Scientist: The target is a GapS6a family protein from Pseudomonas, possibly one domain of it: MDFITTGLIASSVYDILKAGLKVTSGELTKRLTRWLKEDVITQALVSEINTLGINDDMSEKAISERLKQSKNISDILDKINSSPAITQSKFNDITQNHSGNGDNIAGNIITINHK

The starting nanobody, numbered sequentially along its chain, is: QVQLQESGGGSVQPGGSLTLSCAASGYPFSKAVMGWFRQAPGKENEGVAAIGKSGKYPTYADSVKGRFTISRDNAKDTVYLRMNSLKPEDTAIYYCASVYYDEDLGELFRYWGQGTQVTVSS

Predicted starting complex, target first:
Amino acid sequence: MDFITTGLIASSVYDILKAGLKVTSGELTKRLTRWLKEDVITQALVSEINTLGINDDMSEKAISERLKQSKNISDILDKINSSPAITQSKFNDITQNHSGNGDNIAGNIITINHK
Amino acid sequence: QVQLQESGGGSVQPGGSLTLSCAASGYPFSKAVMGWFRQAPGKENEGVAAIGKSGKYPTYADSVKGRFTISRDNAKDTVYLRMNSLKPEDTAIYYCASVYYDEDLGELFRYWGQGTQVTVSS
Repeated sequence: MDFITTGLIASSVYDILKAGLKVTSGELTKRLTRWLKEDVITQALVSEINTLGINDDMSEKAISERLKQSKNISDILDKINSSPAITQSKFNDITQNHSGNGDNIAGNIITINHK
Repeated sequence: QVQLQESGGGSVQPGGSLTLSCAASGYPFSKAVMGWFRQAPGKENEGVAAIGKSGKYPTYADSVKGRFTISRDNAKDTVYLRMNSLKPEDTAIYYCASVYYDEDLGELFRYWGQGTQVTVSS
């Protein structure tokens, strides 16, 4: 399960509005099925999005910035992203990069851009 | 330098308890989802528990629900896993993990520690 971001939501909202559609739970779920599994959470997310004054004249970046400023969006995403699968390593065999004197070195930085 | 440092592992008999700790440094801990995953010999990694940035949303794998409790203390940059009613199948290396999304960069960072061994046997 991948981490959901304001960038992913902004891309989906932008596409919905450019298609002349309303941002509904159905339209958002179609585009974000990997992340939006629970109806109540999806409804809360859609409700909050529709309070932000987002319209079809806005760029995807402008939508993303609007989403980033919402504490309620941040909290809903935190709930979605709080899954044991999200913290699981992508590798079946964990290799330490530690050189040995009792200090721990955190693992690799993995960058995943979500548009 | 990002650092995640696990402690609290060890050997216990079935039915025993352990509490794991993970101290974090070098990044905005309070903005990251924290969790634990484990790897037993000959098995794939399994996510065990996760908790949201503010500590509001603890979640668990079905195999540990009701027995394990995840919590965090953002003032100490530390996440905990209290493990009760331990079973031999809980034997594994337990890794602290962090997922941090930097909104300014638009980039997702994943960190994990070196792991701590938990052994449950008679």

Colleague: The structures and binding effects, however plausible, are all computed rather than measured.

Scientist: The first mutant combines M34L in CDR1 and G106H in CDR3. Neither original residue steadily touches the target. How does the interaction change?

Colleague: It is predicted to weaken. Neither replacement makes steady contact, but the binder shifts and its Tyr57 loses a hydrogen bond to target Asp75, so the effect may be indirect.

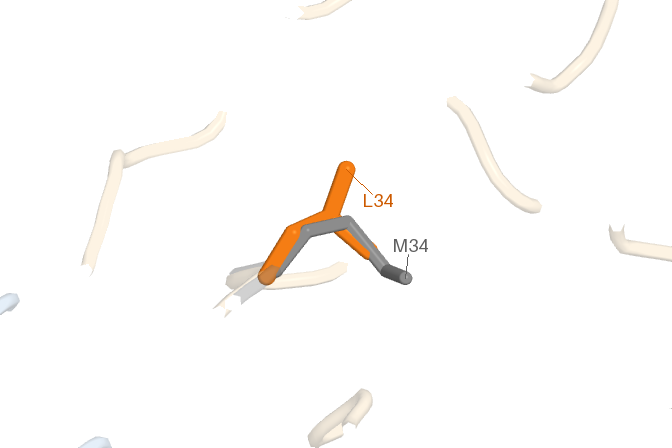
M34L, with no target residue close enough to draw; close-ups show old side chains in gray, new ones in orange and target residues in blue. These views use one predicted model apiece and draw its polar contacts as dashes; a bond that most other predictions lack is treated as absent in the text.

Scientist: Does M34H with L108I help or hurt? Leu108, in CDR3, rests against target Phe3.

Colleague: Neither, in the predictions, so the baseline remains the starting design. His34 makes no steady contact, while Ile108, in a shifted pose, touches target Phe3 and Thr5. A similarly sized hydrophobic residue seems tolerated there.

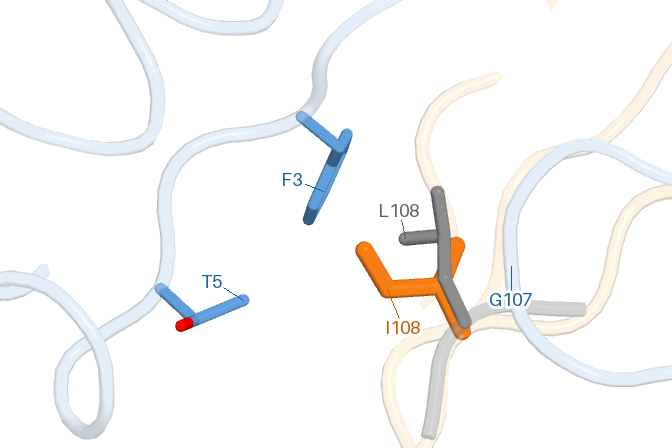
L108I beside target Phe3, Thr5 and Gly107.

Scientist: Thr59 in CDR2 hydrogen-bonds to target Ser82's backbone and touches Pro84. Arg110 in CDR3 lies near the target's similarly charged Lys90. Does binding drop with T59A and R110P?

Colleague: Yes, predicted binding drops sharply. Pro110 touches target Ile94, but Ala59 keeps only the Pro84 contact, and the binder moves, losing Tyr57's bond to target Asp75. Losing threonine's hydroxyl and constraining the backbone with proline could both contribute.

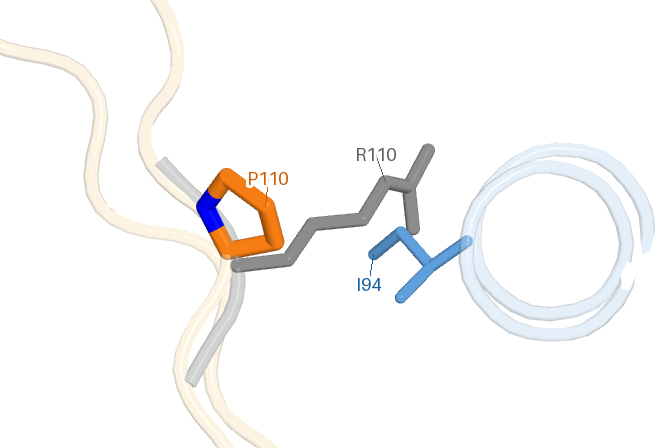
R110P beside target Ile94.

Scientist: What do S54R and R110Q do to affinity? Ser54, in CDR2, only grazes target Asp78.

Colleague: They greatly lower predicted affinity, leaving no reliable pose. Both look favorable on charge alone, and the contacts don't explain the result.

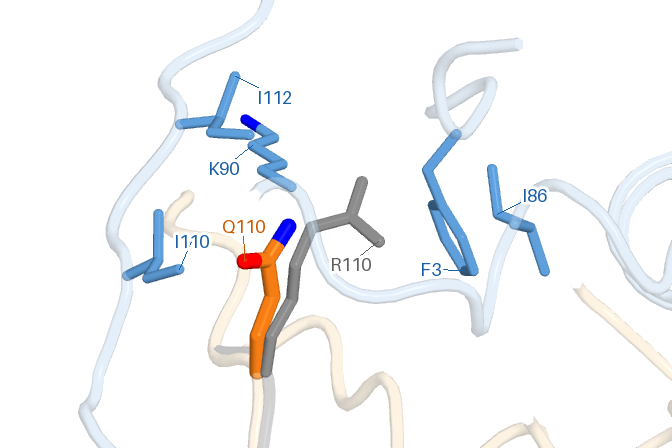
R110Q overlaid on the baseline pose, near target Lys90, Ile110 and Ile112.

Scientist: Do G35S and F109I disrupt association? Gly35 in CDR1 brushes target Thr87, and Phe109 in CDR3 brushes target Thr111.

Colleague: Yes, severely in the prediction, which finds no convincing placement. Such light contacts explain little; these residues may instead support the nanobody's own shape.

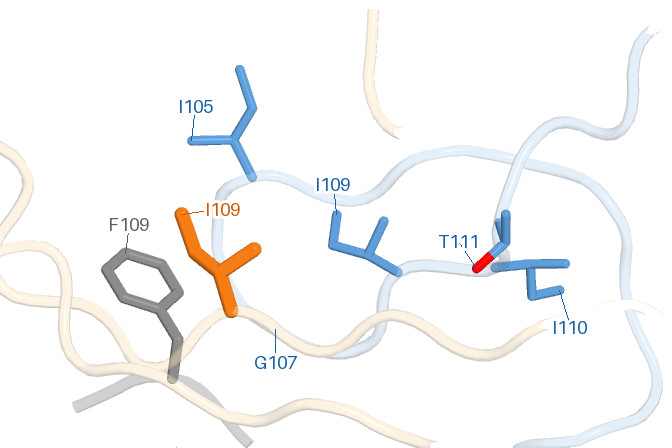
F109I near target Ile109, Ile110 and Thr111.

Scientist: Lys56 in CDR2 forms a salt bridge with target Asp75. Is a mutant with K56N and L108V, the latter at the Phe3 contact, a stronger binder?

Colleague: No, it is predicted to be far weaker, and its position is uncertain. Neutral asparagine cannot form that salt bridge and valine has less reach than leucine, so either could matter.

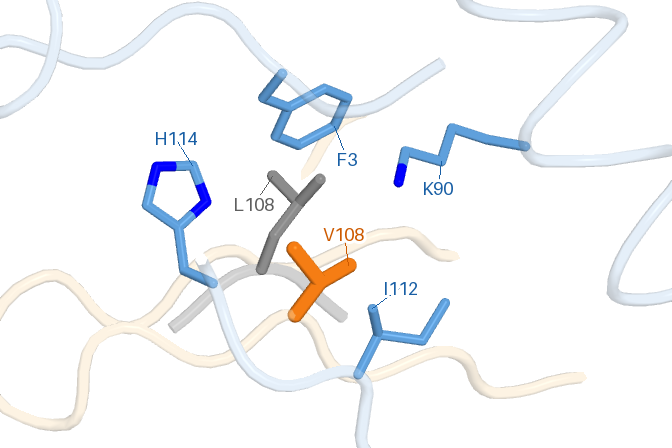
L108V near target Phe3, Lys90 and Ile112.

Scientist: How does L108V with R110D alter the interaction? That reverses the charge near target Lys90.

Colleague: The modelled interaction is diminished. The pose shifts, and Asp110 forms a salt bridge with target Lys90 and touches Ile94, but Val108 loses Phe3. The charge pair may not compensate for lost hydrophobic packing.

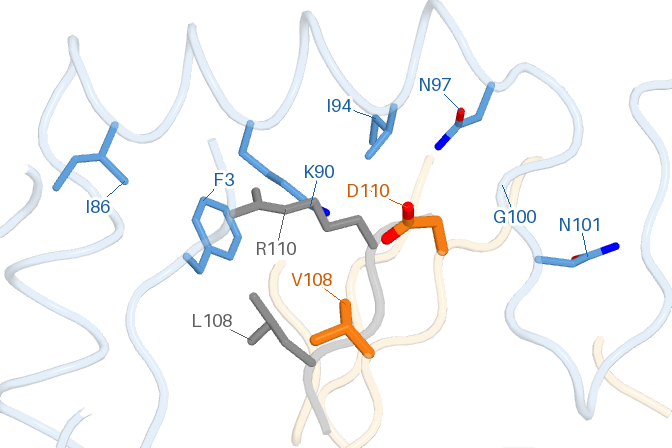
R110D and L108V near target Phe3, Lys90 and Ile94.

Scientist: Glu103 in CDR3 lies against target Lys68 and hydrogen-bonds to it through its own backbone. Does E103D with L108V help or hurt?

Colleague: It hurts predicted binding. The binder shifts, and Asp103 hydrogen-bonds to target Thr6 and Ser74 and touches Leu77. Val108 has no steady contact, and binder Tyr101 leaves target Thr5. The shorter side chains seem to trade away useful packing.

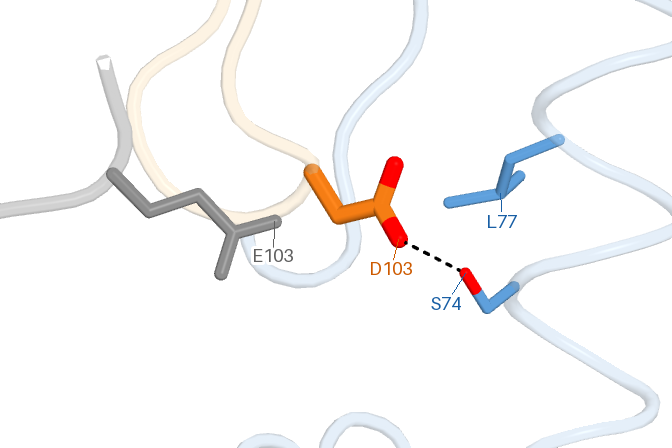
E103D beside target Ser74 and Leu77.

Scientist: Back at the light contacts with target Thr87 and Thr111, does binding fall with G35D and F109L?

Colleague: Yes, the computed fall is large, with no trustworthy pose. Aspartate may fit poorly where glycine needed no room, though the two substitutions can't be separated.

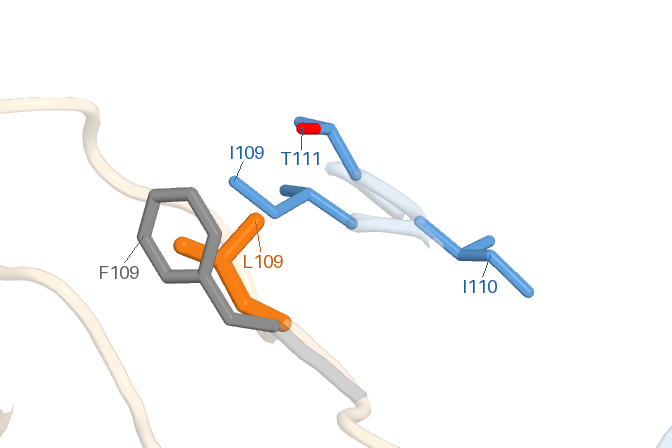
F109L overlaid on the baseline pose, near target Ile109, Ile110 and Thr111.

Scientist: Tyr101 in CDR3 sits against target Thr5. What does Y101S with F109L do to affinity?

Colleague: It lowers predicted affinity. Ser101 only grazes target Phe3, and Leu109 only grazes target Ile110 and Thr111. Removing two aromatic rings probably costs packing, despite new contacts elsewhere with target Phe91.

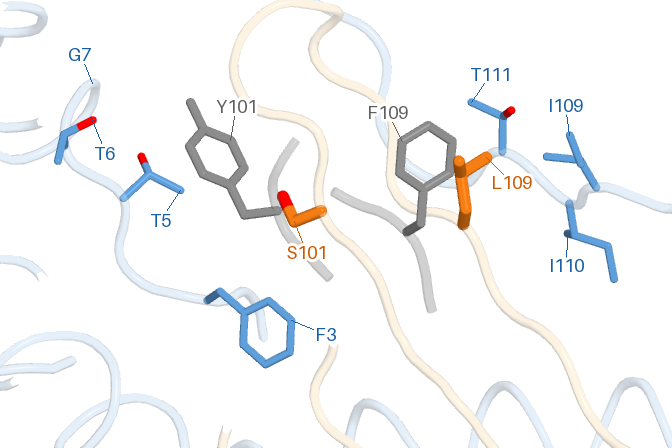
Y101S and F109L near target Phe3, Thr5, Ile110 and Thr111.

Scientist: Does pairing F109L with T59A, at the hydrogen bond to target Ser82, disrupt association?

Colleague: Yes, modelled association suffers greatly, and no pose is dependable. Both mutants carrying T59A fare very poorly, suggesting that the hydroxyl matters, although neither isolates it.

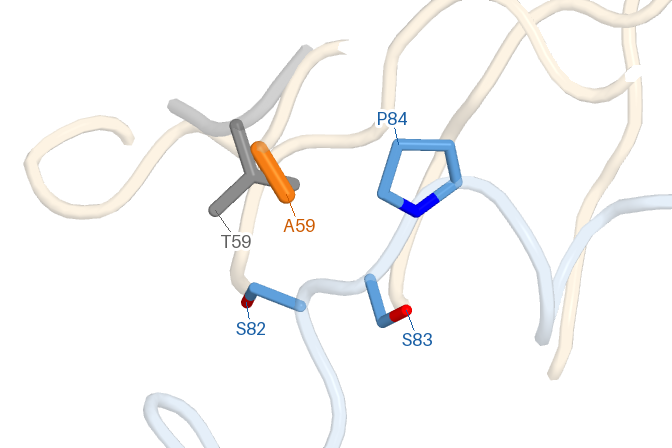
T59A overlaid on the baseline pose, near target Ser82, Ser83 and Pro84.

Scientist: Ala97 in CDR3 contacts target Thr87, which binder Gly35 also brushes. Do G35R and A97V make a stronger binder?

Colleague: No, a weaker one is predicted. Arg35 forms a salt bridge with target Asp2 and touches Phe3, while Val97 has no steady contact. The added bulk may push the binder away from its fit around Thr87.

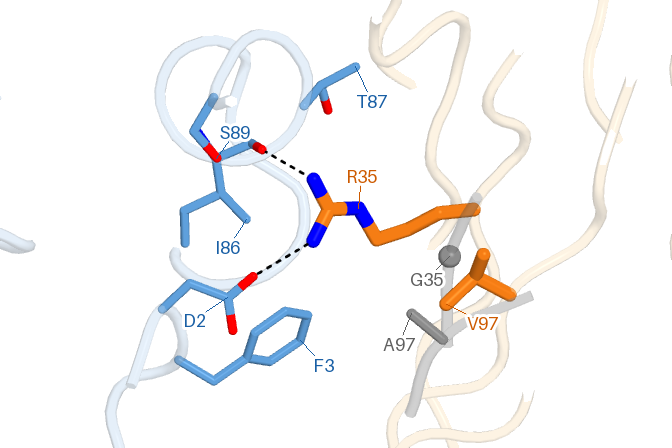
G35R and A97V near target Asp2, Phe3 and Thr87.

Scientist: How do G106S and R110Y alter the interaction? Gly106 has no steady contact, and Arg110 still neighbors target Lys90.

Colleague: The predicted interaction is enhanced, and this mutant becomes the baseline. In a shifted pose, Tyr110 hydrogen-bonds to target Asp93, lies against Asp93 and Ile94, and makes a backbone-to-backbone hydrogen bond with target Ile110. Binder Val33 and Ala50 also reach target Phe91. Tyrosine plausibly suits this mixed surface by offering a ring and a hydroxyl without positive charge. Ser106 makes no steady contact but could contribute indirectly.

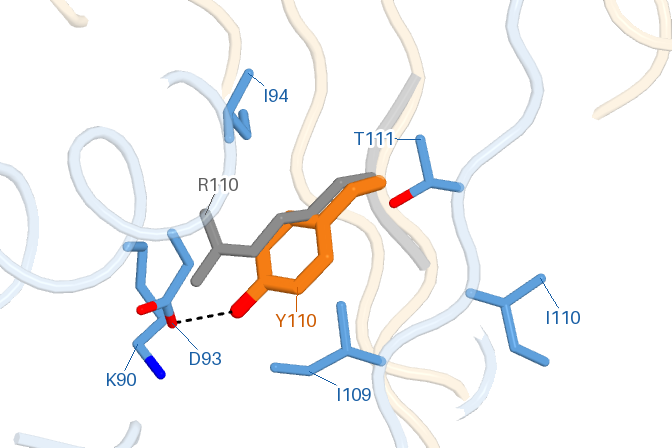
R110Y near target Lys90, Asp93, Ile94 and Ile110.

Scientist: In this baseline, Glu103 hydrogen-bonds to target Thr6 and touches Lys68. Does E103T help or hurt when combined with Y110R at the Asp93 contact?

Colleague: It hurts predicted binding badly. Thr103 has no steady contact. Arg110 forms a salt bridge with target Asp93 and touches Ile94, but again sits near Lys90. Repulsion there and the loss of glutamate's contacts may both count.

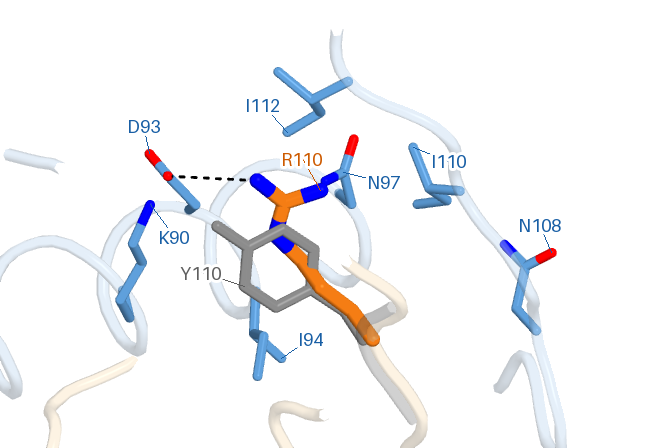
Y110R near target Lys90, Asp93 and Ile94.

Scientist: Phe109 now brushes target Ile110, while Tyr110 bonds to target Asp93. Does binding go down with F109T and Y110F?

Colleague: Yes, steeply in the prediction, with no credible pose. Phenylalanine lacks the hydroxyl for Asp93, but every mutant replacing Phe109 has lost ground, so the hydroxyl alone can't be blamed.

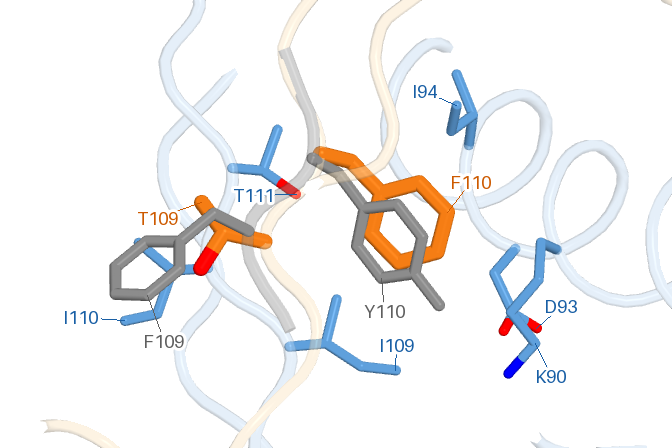
Y110F and F109T overlaid on the baseline pose, near target Asp93, Ile94 and Ile110.

Scientist: Val33 in CDR1 touches target Phe3 and Phe91, and Tyr57 in CDR2 lies along target Asp78, Lys79 and Ser82. What do V33T and Y57H do to affinity?

Colleague: Predicted affinity is much lower, and the placement is unreliable. Threonine brings a polar group to an aromatic patch, and histidine offers less packing surface than tyrosine; either might be responsible.

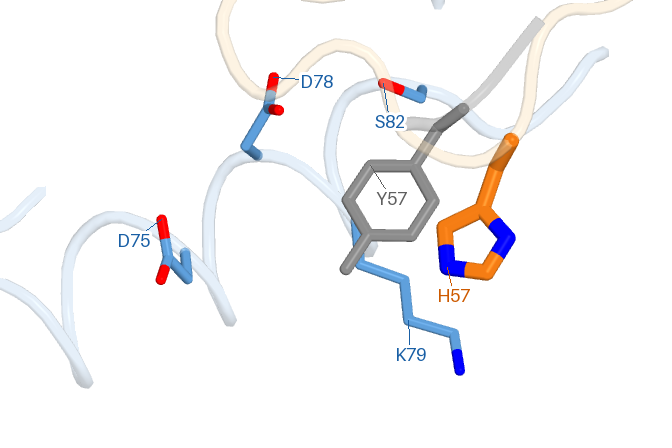
Y57H overlaid on the baseline pose, near target Asp75, Asp78, Lys79 and Ser82.

Scientist: Lys53 in CDR2 touches target Asp78 and bonds to it through its own backbone. Val99 in CDR3 contacts target Phe3, Lys90, Phe91 and Ile94. Do K53R and V99A disrupt association?

Colleague: No, predicted association improves, and both join the baseline. Arg53 keeps the backbone bond and adds hydrogen bonds to target Ser74's side chain and backbone. Ala99 retains only Phe3, while binder Tyr110 now rests against target Lys90. Arginine's additional hydrogen-bond donors may help, and alanine may make room, but neither is tested alone.

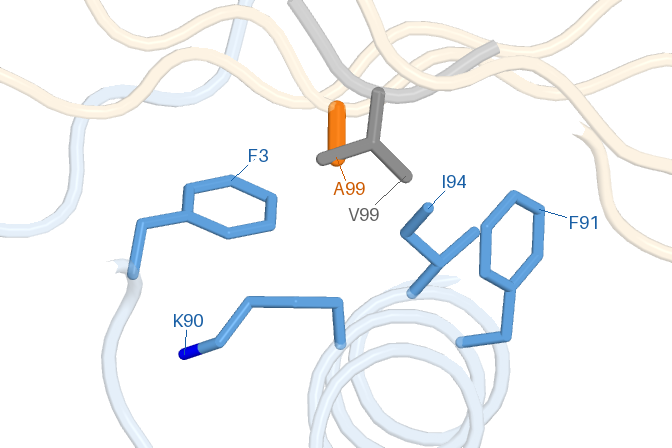
V99A near target Phe3, Lys90, Phe91 and Ile94.

Scientist: Leu108 now touches target Phe3 and Lys90, and Tyr110 contacts target Lys90, Asp93, Ile94 and Ile112. Do L108V and Y110K give a stronger binder?

Colleague: No, a far weaker one is predicted, without a settled pose. Lysine would replace the ring with a positive charge near Lys90, and valine may again fall short of Phe3.

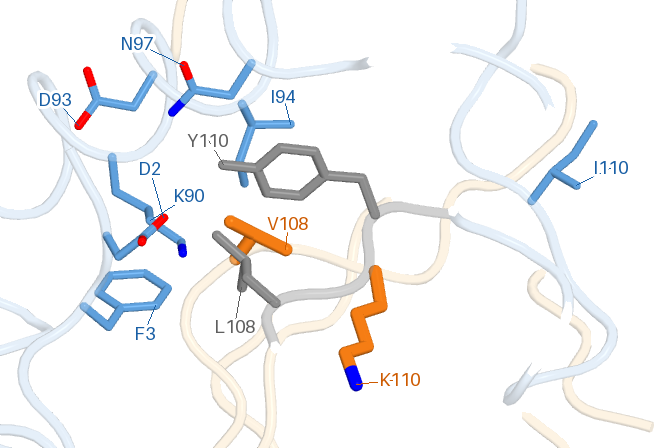
Y110K and L108V near target Phe3, Lys90, Asp93 and Ile94.

Scientist: Which design comes out best?

Colleague: The one carrying K53R, V99A, G106S and R110Y. It is predicted to bind far better than the start, with moderate confidence in the interface: QVQLQESGGGSVQPGGSLTLSCAASGYPFSKAVMGWFRQAPGKENEGVAAIGRSGKYPTYADSVKGRFTISRDNAKDTVYLRMNSLKPEDTAIYYCASAYYDEDLSELFYYWGQGTQVTVSS

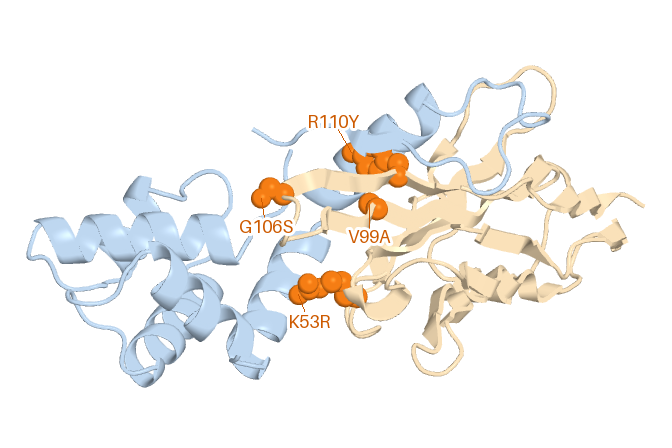
The final complex, with the target in pale blue, the binder in pale orange and side chains differing from the start as orange spheres.

Scientist: What does this target want from a binder?

Colleague: Along the target helix from Ser74 to Ser82, the predictions favor hydrogen-bond donors and positive charge in CDR2: Arg53 for Ser74, Ser54 for Asp78, and Lys56 and Tyr57 for Asp75. Thr59 beside target Pro84 also seems worth keeping.

Around target Phe3, Phe91 and Ile94, they favor hydrophobic residues of fitting size: Val33, small alanines at 50, 97 and 99, and leucine or perhaps isoleucine at 108. Framework Phe37 and Trp112 also cover target Ile94 and His98. In CDR3, they favor Tyr101 against target Thr5, Glu103 reaching target Thr6 and Lys68, Phe109 retained, and Tyr110 spanning target Lys90, Asp93 and Ile94.

They disfavor valine at 108, replacing Gly35 or Phe109, and positive charge at 110, though all of this comes from paired substitutions. A new salt bridge alone is no reason to expect better binding here, since the mutants gaining one at 35 or 110 all fare worse.